The starting design is an antibody Fv directed at a peptidase C39 domain-containing protein from the DPANN group.

Target: MKEFQVTPQEKYDFCVCSVLQAILRNYNINLSQEEISKNLMPGKNGGHMIDDASIGNFLFSNGFKYEHYFWNQTPFNEPDSLLEEMDKNEGFVGINKHVYILRNFKDPDLEMIDPVNGEVIRKSIFDVLKEMHEKDGGFGLIKKL

Starting design: VH: QVQLQESGAELVRPGASVKLSCKASGYTITNFSTNWVKQRPGQGLEWIGNIFPRRGRINYNQKFKDKATLTVDKSSNTAYIQLSSPTSEDSAVYYCTRTTVTENYWGQGTTLTVSA VL: DIQLTQSPALMSASPGEKVTMTCSASSSVYFPYWYQQKPRSSPKPWIYLAFYLFSGVPARFSGSGSGTSYSLTISSMEAEDAATYYCQQGGRYLVTFGGGTKLELK

Modelled complex:
């Protein structure tokens, strides 16, 4: 079971910054959310925009490979492959312009952490995929190089 | 466009091994899971197994573990199912399918008849 | 292994009638699908993730369910809807089909 030290998002559009901060802390990379934000595309009111290029470049410079899949872009991910990737990797779940830390997959449930308050949320992978379909979502997978 | 083209109908004698093919076009077959499904006349669908070369996986329905062998030839972009020691119970239509979470494609099916 | 039980095995409906059929699983499923099959044809993908229509499926079809119980509904039966419908689940390296529901035009 993965443990995270989460600092709640410090600004309205800093959910990605809080998520990345928590993940990097587990690798002894200690950056403020403001420092992280300087490497990312500016967010918008009411949520967060996932910008793969800026997130990918930032993570690469810190020794990680970044892969992002929207709910409708998992063509190589048959059911078991999707579950395998979520079990093996650090990452985040994006739903409705908000991101959550991917904490654990305990079949059939996905455990996530909300960067707003550090709360652990459990939802079945079925419910998560349904929400992603309905509310524009996906997965960010982060792999140590 | 994605297509799965299966081999033509086969008539074989009992005990004569047979190999059915499923040629993929519009995608690289090793990057996806290919499933095989059996359907006897007037009956439902039975999953035989699947093969996913890039992830190193081959899975079989226990019922078919000693009957079917799944392979893929990357150079011809073709999946195969080989049936050992066929009997009249192996007479069926055999489908190949390509599956992701949101996409599902089926071949047209291959009729196998095992003569008495 | 997860077992899928479809009911009813056989049903009839007149044009315009609402049709509902069910698929029950022995345990929670990950990726529920529905297929339509007509005689002498391959199965056609119909509904994915219990709820969403594949391309080309008429809007009169819908899916619902959660946990271990899933349903396919036709809001108003049409003659071309006469077919056999199969549910399927995938995940945990195995695929399972239901036994099918044959829907006939009355």
């Amino acid at each position: 079971m993965k443990e995270f030290q989460v600092t709640p998002q410090e600004k309205y559009d800093f959910c990605v910054c809080s998520v990345l901060q928590a993940i990097l802390r587990n690798y002894n990379i200690n950056l403020s959310q403001e420092e992280i934000s300087k490497n990312l595309m500016p967010g918008k009111n009411g949520g967060h925009m996932i910008d793969d290029a800026s997130i990918g470049n930032f993570l690469f410079s810190n020794g990680f490979k970044y892969e992002h899949y929207f709910w409708n872009q998992t063509p190589f991910n048959e059911p078991d492959s999707l579950l395998e990737e979520m079990d093996k990797n650090e990452g985040f779940v994006g739903i409705n312009k908000h991101v959550y830390i991917l904490r654990n997959f305990k079949d059939p449930d996905l455990e996530m952490i909300d960067p707003v308050n550090g709360e652990v949320i459990r939802k079945s992978i079925f419910d998560v995929l349904k929400e992603m379909h309905e509310k524009d979502g996906g997965f960010g997978l982060i792999k140590k190089l | 466009q994605v297509q799965l083209q299966e081999s033509g109908a086969e008539l074989v004698r009992p005990g004569a091994s047979v190999k059915l093919s499923c040629k993929a076009s519009g995608y690289t077959i090793t990057n996806f899971s290919t499933n095989w499904v059996k359907q006897r006349p007037g009956q439902g669908l039975e999953w035989i197994g699947n093969i996913f070369p890039r992830r190193g996986r081959i899975n079989y329905n226990q019922k078919f573990k000693d009957k079917a062998t799944l392979t893929v030839d990357k150079s011809s972009n073709t999946a195969y199912i080989q049936l050992s020691s066929p009997t009249s119970e192996d007479s069926a239509v055999y489908y190949c399918t390509r599956t992701t979470v949101t996409e599902n494609y089926w071949g047209q099916g291959t009729t196998l008849t095992v003569s008495a | 292994d997860i077992q899928l039980t479809q009911s009813p095995a056989l049903m009839s409906a007149s044009p315009g009638e609402k049709v509902t059929m069910t698929c029950s699983a022995s345990s929670s499923v990950y990726f529920p699908y529905w297929y339509q099959q007509k005689p002498r044809s391959s199965p056609k993908p119909w509904i994915y993730l219990a709820f969403y229509l594949f391309s080309g499926v008429p809007a009169r079809f819908s899916g619902s369910g959660s946990g271990t119980s899933y349903s396919l509904t036709i809001s108003s039966m049409e003659a071309e809807d006469a077919a056999t419908y199969y549910c399927q689940q995938g995940g945990r390296y195995l695929v399972t089909f239901g036994g099918g529901t044959k829907l006939e035009l009355k």

Residues are numbered sequentially along each chain, not by an antibody scheme. Binder residues are marked heavy or light, and all others are the target's. Every structure is a model, and every gain, loss or tie in binding is computed, not measured.

The heavy chain sits over the target's loop around Asn77 and Glu78 and the adjoining acidic helix, which bears Glu84 and Glu85. The light chain reaches from that helix across Asp107 and Pro108 to a second helix spanning Ile125 to Glu134. This design is the first lead, and each mutant is made from the current lead and compared with it.

Problem: Heavy Arg57 forms salt bridges with Glu78 and Glu84 and a hydrogen bond with Ser81. Heavy Thr102 touches Trp71, light Pro32 touches Phe126, and light Leu49 touches Leu129. Is predicted binding lower or higher after heavy R57N/T102S with light P32N/L49V?

Solution: Lower. The mutant cannot be placed reliably on the target. Losing a charge and trimming nonpolar contacts could both hurt, but no single mutation can be blamed.

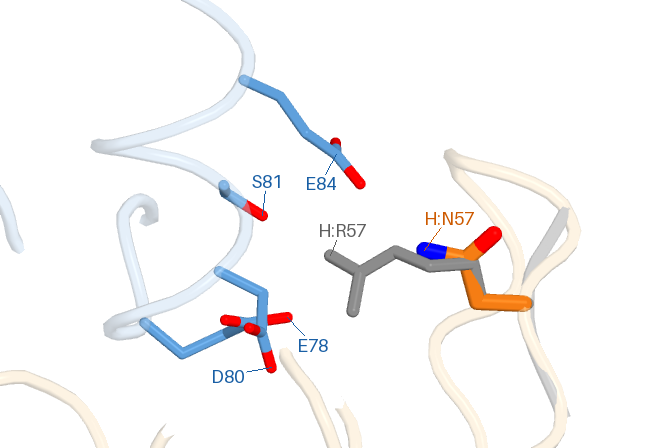
Heavy R57N overlaid on the earlier pose near Glu78, Asp80, Ser81 and Glu84, with the old side chain gray, the new one orange and target residues blue. Each close-up shows one of several predicted models, with close polar atoms joined by dashes; the description keeps to bonds found in a majority of the models.

Problem: Heavy Val101, in CDR-H3, lies against Asn77 and shares a backbone hydrogen bond with it. Would swapping the current lead for heavy V101I improve predicted binding?

Solution: Yes, an improvement, and this becomes the current lead. Isoleucine keeps both interactions and also reaches Glu78, Pro79 and Leu82, while heavy Arg57 settles against Glu84. The extra carbon probably fills spare room without disturbing the backbone pairing.

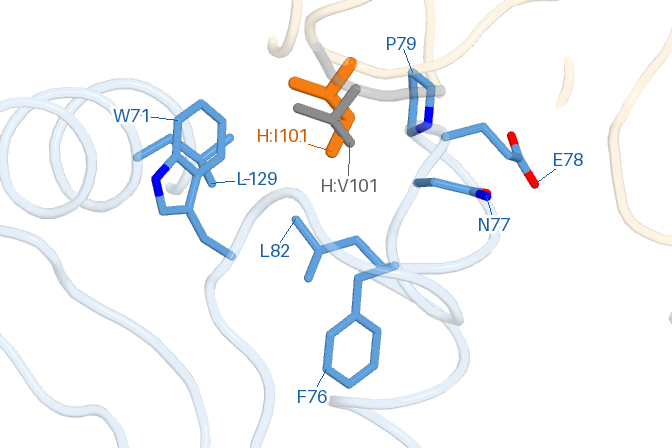
Heavy V101I beside Asn77, Glu78, Pro79 and Leu82.

Problem: Heavy Phe52, in CDR-H2, rests against Glu78. Is heavy F52W predicted to be a worse binder than the current lead?

Solution: Yes, far worse. Tryptophan adds contact with Pro75, but the antibody moves, and heavy Arg55 loses its hold on Ser81 and its salt bridge to Glu84. The double ring seems too bulky for the original fit.

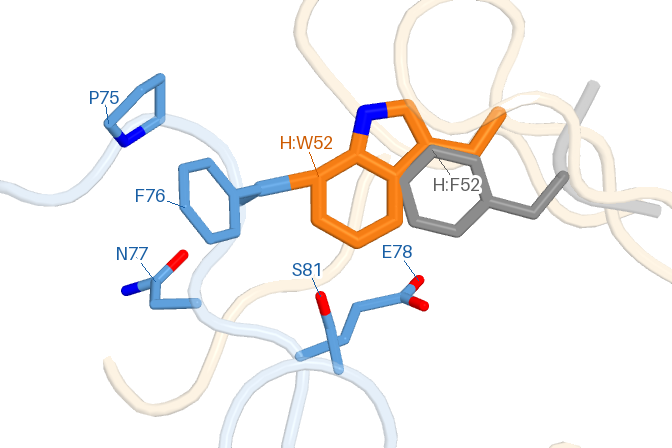
Heavy F52W with Pro75, Glu78 and Ser81.

Problem: Heavy F52K replaces the same ring beside Glu78 with a positive side chain. Is the predicted effect on affinity positive, negative or null?

Solution: Negative. Lysine forms salt bridges with Glu78 and Asp80, and heavy Ser33 gains a hydrogen bond to Glu78, but heavy Arg55 loses Ser81 and its close fit against Glu85. The new charge pairs apparently do not repay the missing ring and the disturbed neighbor.

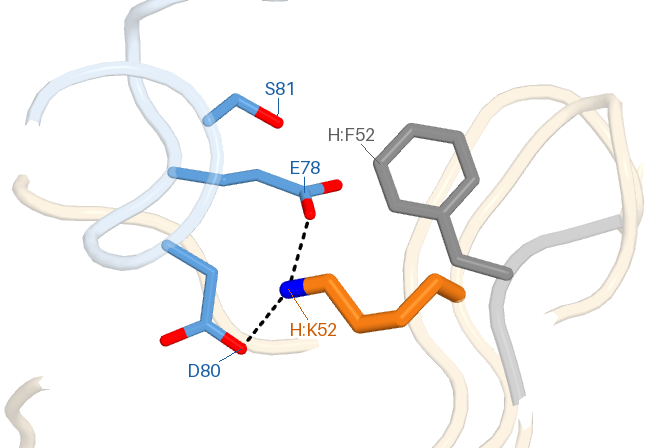
Heavy F52K with Glu78, Asp80 and Ser81.

Problem: Light Tyr93, in CDR-L3, lies against Asp80 and Glu84, hydrogen bonding to the first through its backbone and also to the second. Relative to the current lead, is light Y93K a tighter or looser binder in the model?

Solution: Looser. Only the backbone bond survives, and heavy Arg57 no longer nestles against Glu84. Lysine finds no salt bridge despite the nearby acids, so it may bring a poorly placed charge that makes up for none of the lost contacts.

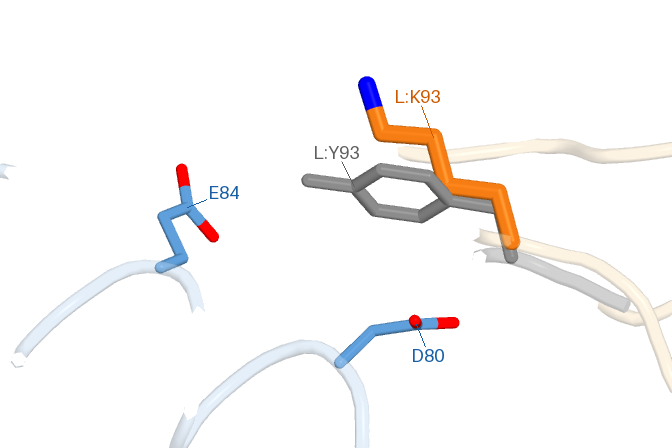
Light Y93K beside Asp80 and Glu84.

Problem: Light Tyr30 touches Leu83, Phe105, Pro108 and Ile125 and hydrogen bonds to Asp107. Light Phe31 meets Pro79 and Leu129, light Tyr52 meets His133 and bonds to Glu134, and light Leu94 grazes Asp80. Is predicted binding lower or higher after light Y30S/F31M/Y52H/L94W?

Solution: Much lower, and no dependable pose emerges. Stripping two CDR-L1 rings from a hydrophobic patch is a plausible cause, though the four mutations cannot be separated.

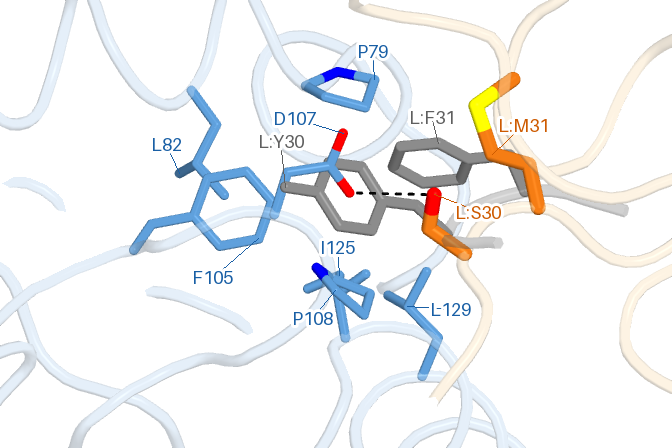
Light Y30S/F31M with Pro79, Asp107, Pro108, Ile125 and Leu129.

Problem: Heavy Arg57 bridges Glu78 and Glu84, while light Tyr30, Tyr52 and Tyr93 hydrogen bond to Asp107, Glu134 and Glu84, respectively. Would heavy R57K with light Y30V/Y52I/Y93W improve on the current lead's predicted binding?

Solution: No, a large setback. Heavy Lys57 keeps only Glu84, light Val30 only Ile125 and light Ile52 only His133. Light Trp93 still covers Asp80 and Glu84, but all three tyrosines' side-chain bonds are gone, and light Tyr48 releases His133. The cost may be spread over several of these losses.

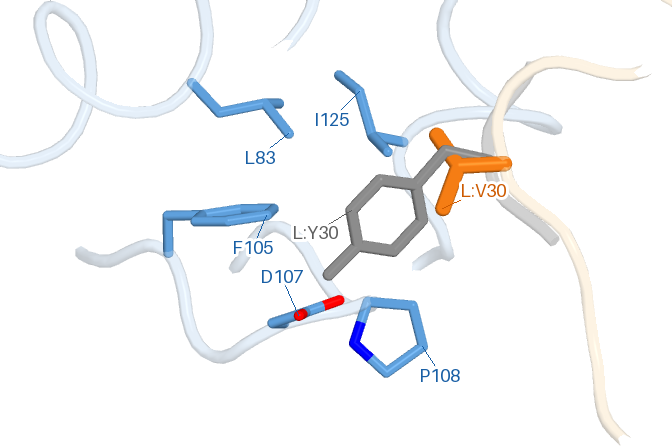
Light Y30V facing Leu83, Phe105, Asp107, Pro108 and Ile125.

Problem: Heavy Asn31 has no lasting target contact, and heavy Arg57 pairs with two glutamates. In CDR-L2, light Phe51 touches Phe126 and Lys130, and light Tyr52 touches His133 and Glu134. Is heavy N31L/R57I with light F51H/Y52I expected to bind worse than the current lead?

Solution: Yes, far worse, and the model finds no convincing placement. The mutant alters contacts on both helices at once, which may leave too little to anchor it.

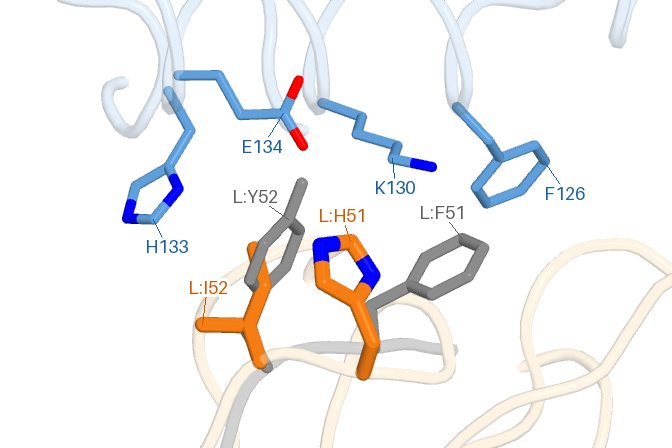
Light F51H/Y52I with Phe126, Lys130, His133 and Glu134.

Problem: Heavy Arg55 bonds to Ser81 and bridges Glu84 and Glu85, close to the like-charged Lys88. Light Tyr33 brushes Pro79, light framework Tyr48 bonds to His133, and light Tyr52 bonds to Glu134. Is the predicted effect of heavy R55K with light Y33A/Y48L/Y52R positive, negative or null?

Solution: Strongly negative, with the binding arrangement left uncertain. Removing both tyrosines that face His133 could matter, as could losing arginine's broad bonding tip, but their shares are unknown.

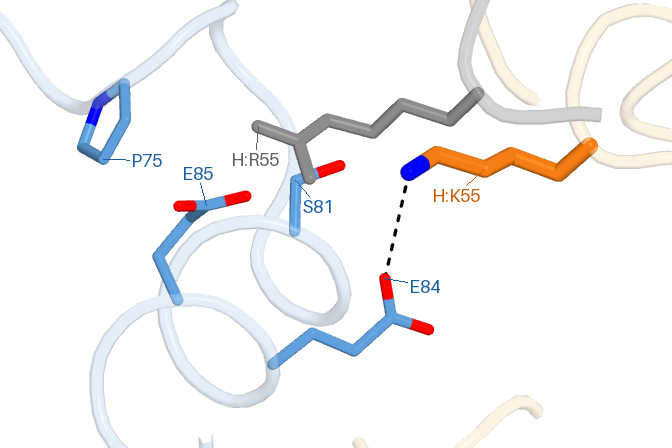
Heavy R55K near Ser81, Glu84 and Glu85.

Problem: Heavy Arg57 engages Glu78, Ser81 and Glu84. Relative to the current lead, is heavy R57L alone predicted to bind more tightly or more loosely?

Solution: More loosely. Leucine only skims Glu78 and Ser81. The antibody repositions, bringing heavy Ser33 and Phe52 against Pro75, while heavy Arg55 meets Tyr69 and loses its Glu84 salt bridge. A positive charge at heavy 57 probably helps hold CDR-H2 on the acidic surface.

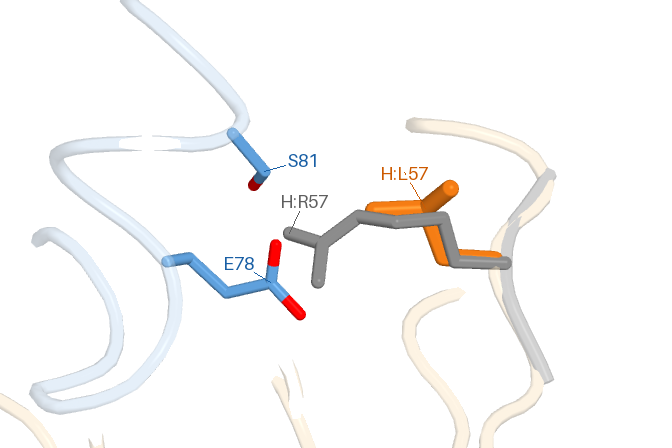
Heavy R57L near Glu78 and Ser81, with the old binder overlaid on the new pose.

Problem: Heavy Ile29 makes no regular target contact, and heavy Thr102 touches Trp71. Light Tyr30 covers the patch around Pro108 and bonds to Asp107, and light Gly90 just reaches Pro79. Is predicted binding lower or higher after heavy I29V/T102I with light Y30F/G90A?

Solution: Higher, and all four mutations pass into the current lead. Heavy Val29 stays off the target, heavy Ile102 meets Trp71, and light Ala90 fits against Pro79. Light Phe30 keeps most of the patch, losing Phe105 and the hydrogen bond. Light Arg92 gains contact with Leu83 and a salt bridge to Asp87. Better nonpolar fit and that bridge may explain the gain, but the credit belongs to the set.

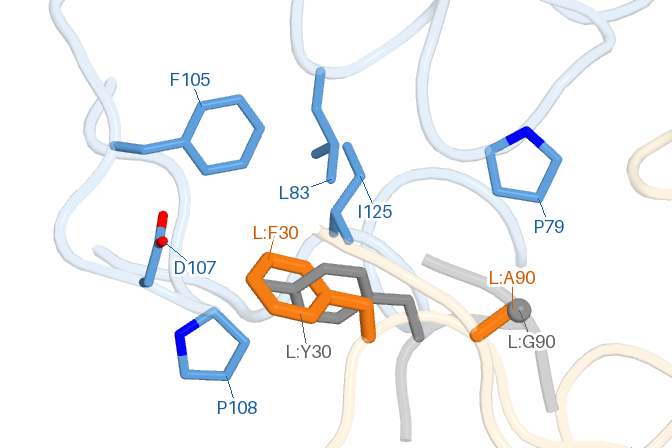
Light Y30F/G90A with Pro79, Leu83, Asp107, Pro108 and Ile125.

Problem: Heavy Arg57 now lies against Asp80 as well as engaging Glu78, Ser81 and Glu84. Would swapping the current lead for heavy R57K improve predicted binding?

Solution: No, it is a lateral change, and the lead stays. Lysine retains only the Glu84 salt bridge, while heavy Ser33 gains a backbone bond to Glu78. Given leucine's result, charge seems to matter more here than arginine's full network.

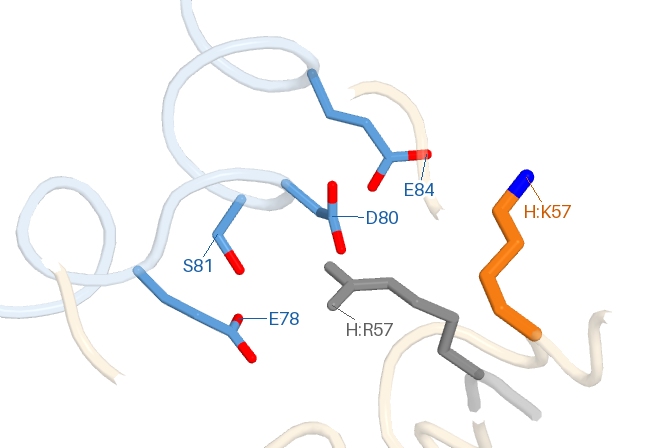
Heavy R57K with Glu78, Asp80, Ser81 and Glu84.

Problem: Light Arg92, in CDR-L3, bridges Asp87 and Asp107, lies against Leu83 and makes a backbone bond to Asp80. Is light R92K a worse predicted binder than the current lead?

Solution: Yes, far worse. Lysine keeps the backbone bond and the Asp107 bridge but loses Asp87 and Leu83. Charge alone appears insufficient, perhaps because spanning both aspartates takes arginine's long, flat guanidinium tip.

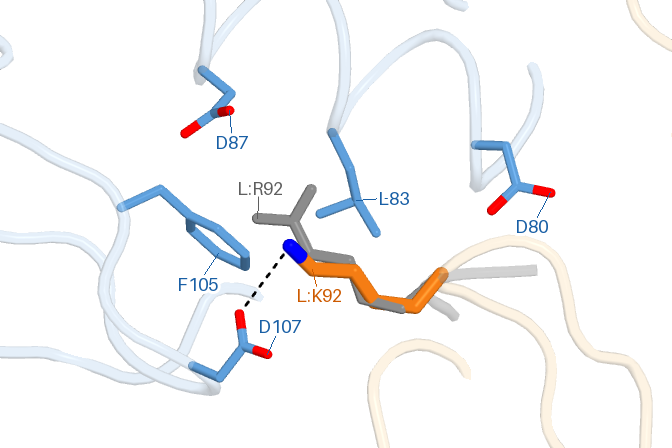
Light R92K with Asp80, Leu83, Asp87 and Asp107.

Problem: Light Pro32, in CDR-L1, touches Phe126. Is the computed effect of light P32L on affinity positive, negative or null?

Solution: Null, so the lead is unchanged. Leucine makes no persistent target contact, and light Ser28 loses Pro108. Both lost contacts are probably minor.

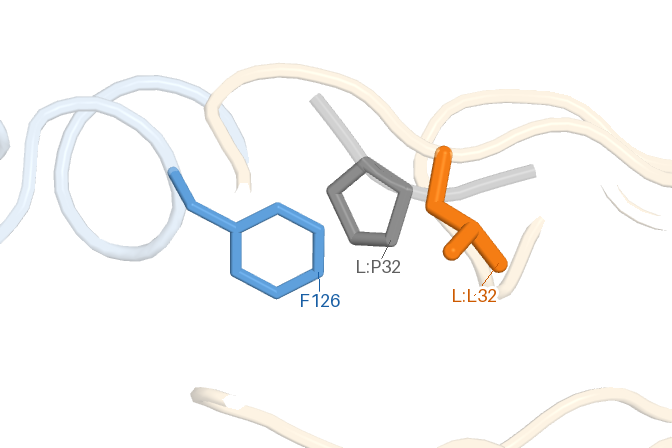
Light P32L near Phe126.

Problem: Heavy Phe52 rests on Glu78, light Phe30 covers the Pro108 patch, light Tyr93 meets Asp80 and Glu84, and light Leu94 has no stable contact. Is heavy F52Y with light F30Y/Y93G/L94T predicted to be tighter or looser than the current lead?

Solution: Neither; predicted affinity is about the same, and the lead is kept. Heavy Tyr52 still meets Glu78, light Tyr30 regains the Asp107 hydrogen bond, light Gly93 keeps only its backbone bond, and light Thr94 stays clear. Gains may offset losses, or the ring at light 93 may be dispensable when no charge replaces it.

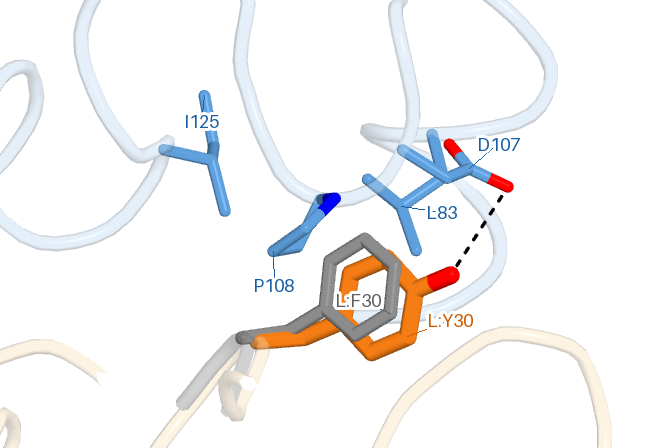
Light F30Y with Leu83, Asp107, Pro108 and Ile125.

Problem: Light Arg92 spans Asp87 and Asp107 alongside Leu83. Is predicted binding lower or higher after light R92S?

Solution: Much lower, with no trustworthy pose. Serine has neither the reach nor the charge to link the aspartates. Together with the lysine result, this suggests a specific need for arginine.

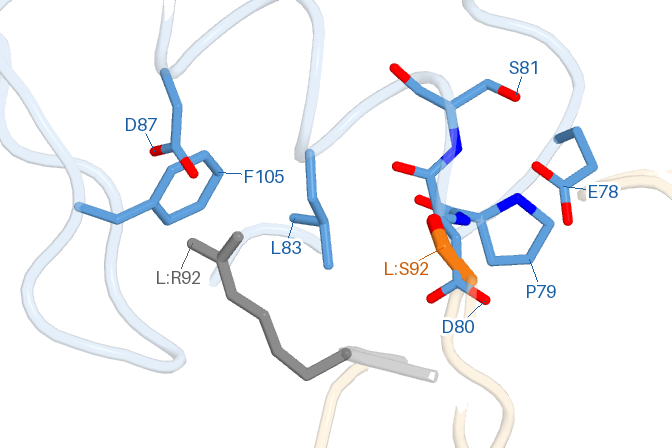
Light R92S overlaid on the earlier pose near Asp80, Leu83 and Asp87.

Problem: Light Leu49, in CDR-L2, sits against Phe126 and Leu129. Would swapping the current lead for light L49K improve predicted binding?

Solution: No, a large setback, and the model cannot settle on a complex. Lysine would probably bury a charge against nonpolar side chains, with Lys130 nearby.

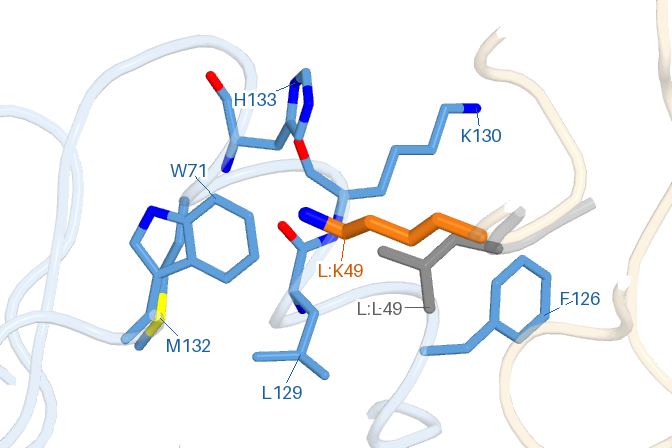
Light L49K overlaid on the earlier pose near Phe126, Leu129, Lys130 and His133.

The best design overall carries heavy I29V/V101I/T102I and light Y30F/G90A. It is predicted to bind far better than the start, and its interface is modelled with confidence.

Final design: VH: QVQLQESGAELVRPGASVKLSCKASGYTVTNFSTNWVKQRPGQGLEWIGNIFPRRGRINYNQKFKDKATLTVDKSSNTAYIQLSSPTSEDSAVYYCTRTTIIENYWGQGTTLTVSA VL: DIQLTQSPALMSASPGEKVTMTCSASSSVFFPYWYQQKPRSSPKPWIYLAFYLFSGVPARFSGSGSGTSYSLTISSMEAEDAATYYCQQAGRYLVTFGGGTKLELK

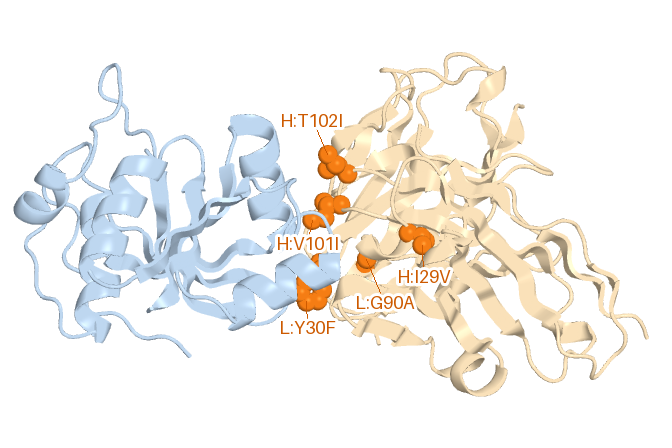
The whole final complex, with the target pale blue, the binder pale orange and side chains that differ from the start as orange spheres.

The predictions favor well-placed positive charges against the target's acids: arginine specifically at light 92, between Asp87 and Asp107, and arginine or lysine at heavy 57, facing Glu84. Heavy Arg55 also seems worth keeping, since several mutants that bind worse in the model disturb it.

Around these charges, they favor snug nonpolar side chains: isoleucine at heavy 101 against Asn77 to Pro79, leucine at light 49 against Phe126 and Leu129, and a single aromatic ring at heavy 52. Mutants with several changes lend less direct support to rings at light 30 and 31, tyrosines at light 48 and 52, heavy Ile102 and light Ala90. Light 32 tolerates leucine as well as proline.

The predictions argue against tryptophan at heavy 52, leucine at heavy 57, lysine or serine at light 92, and lysine at heavy 52, light 49 or light 93. Even on this acidic surface, an added positive charge does not by itself improve predicted binding.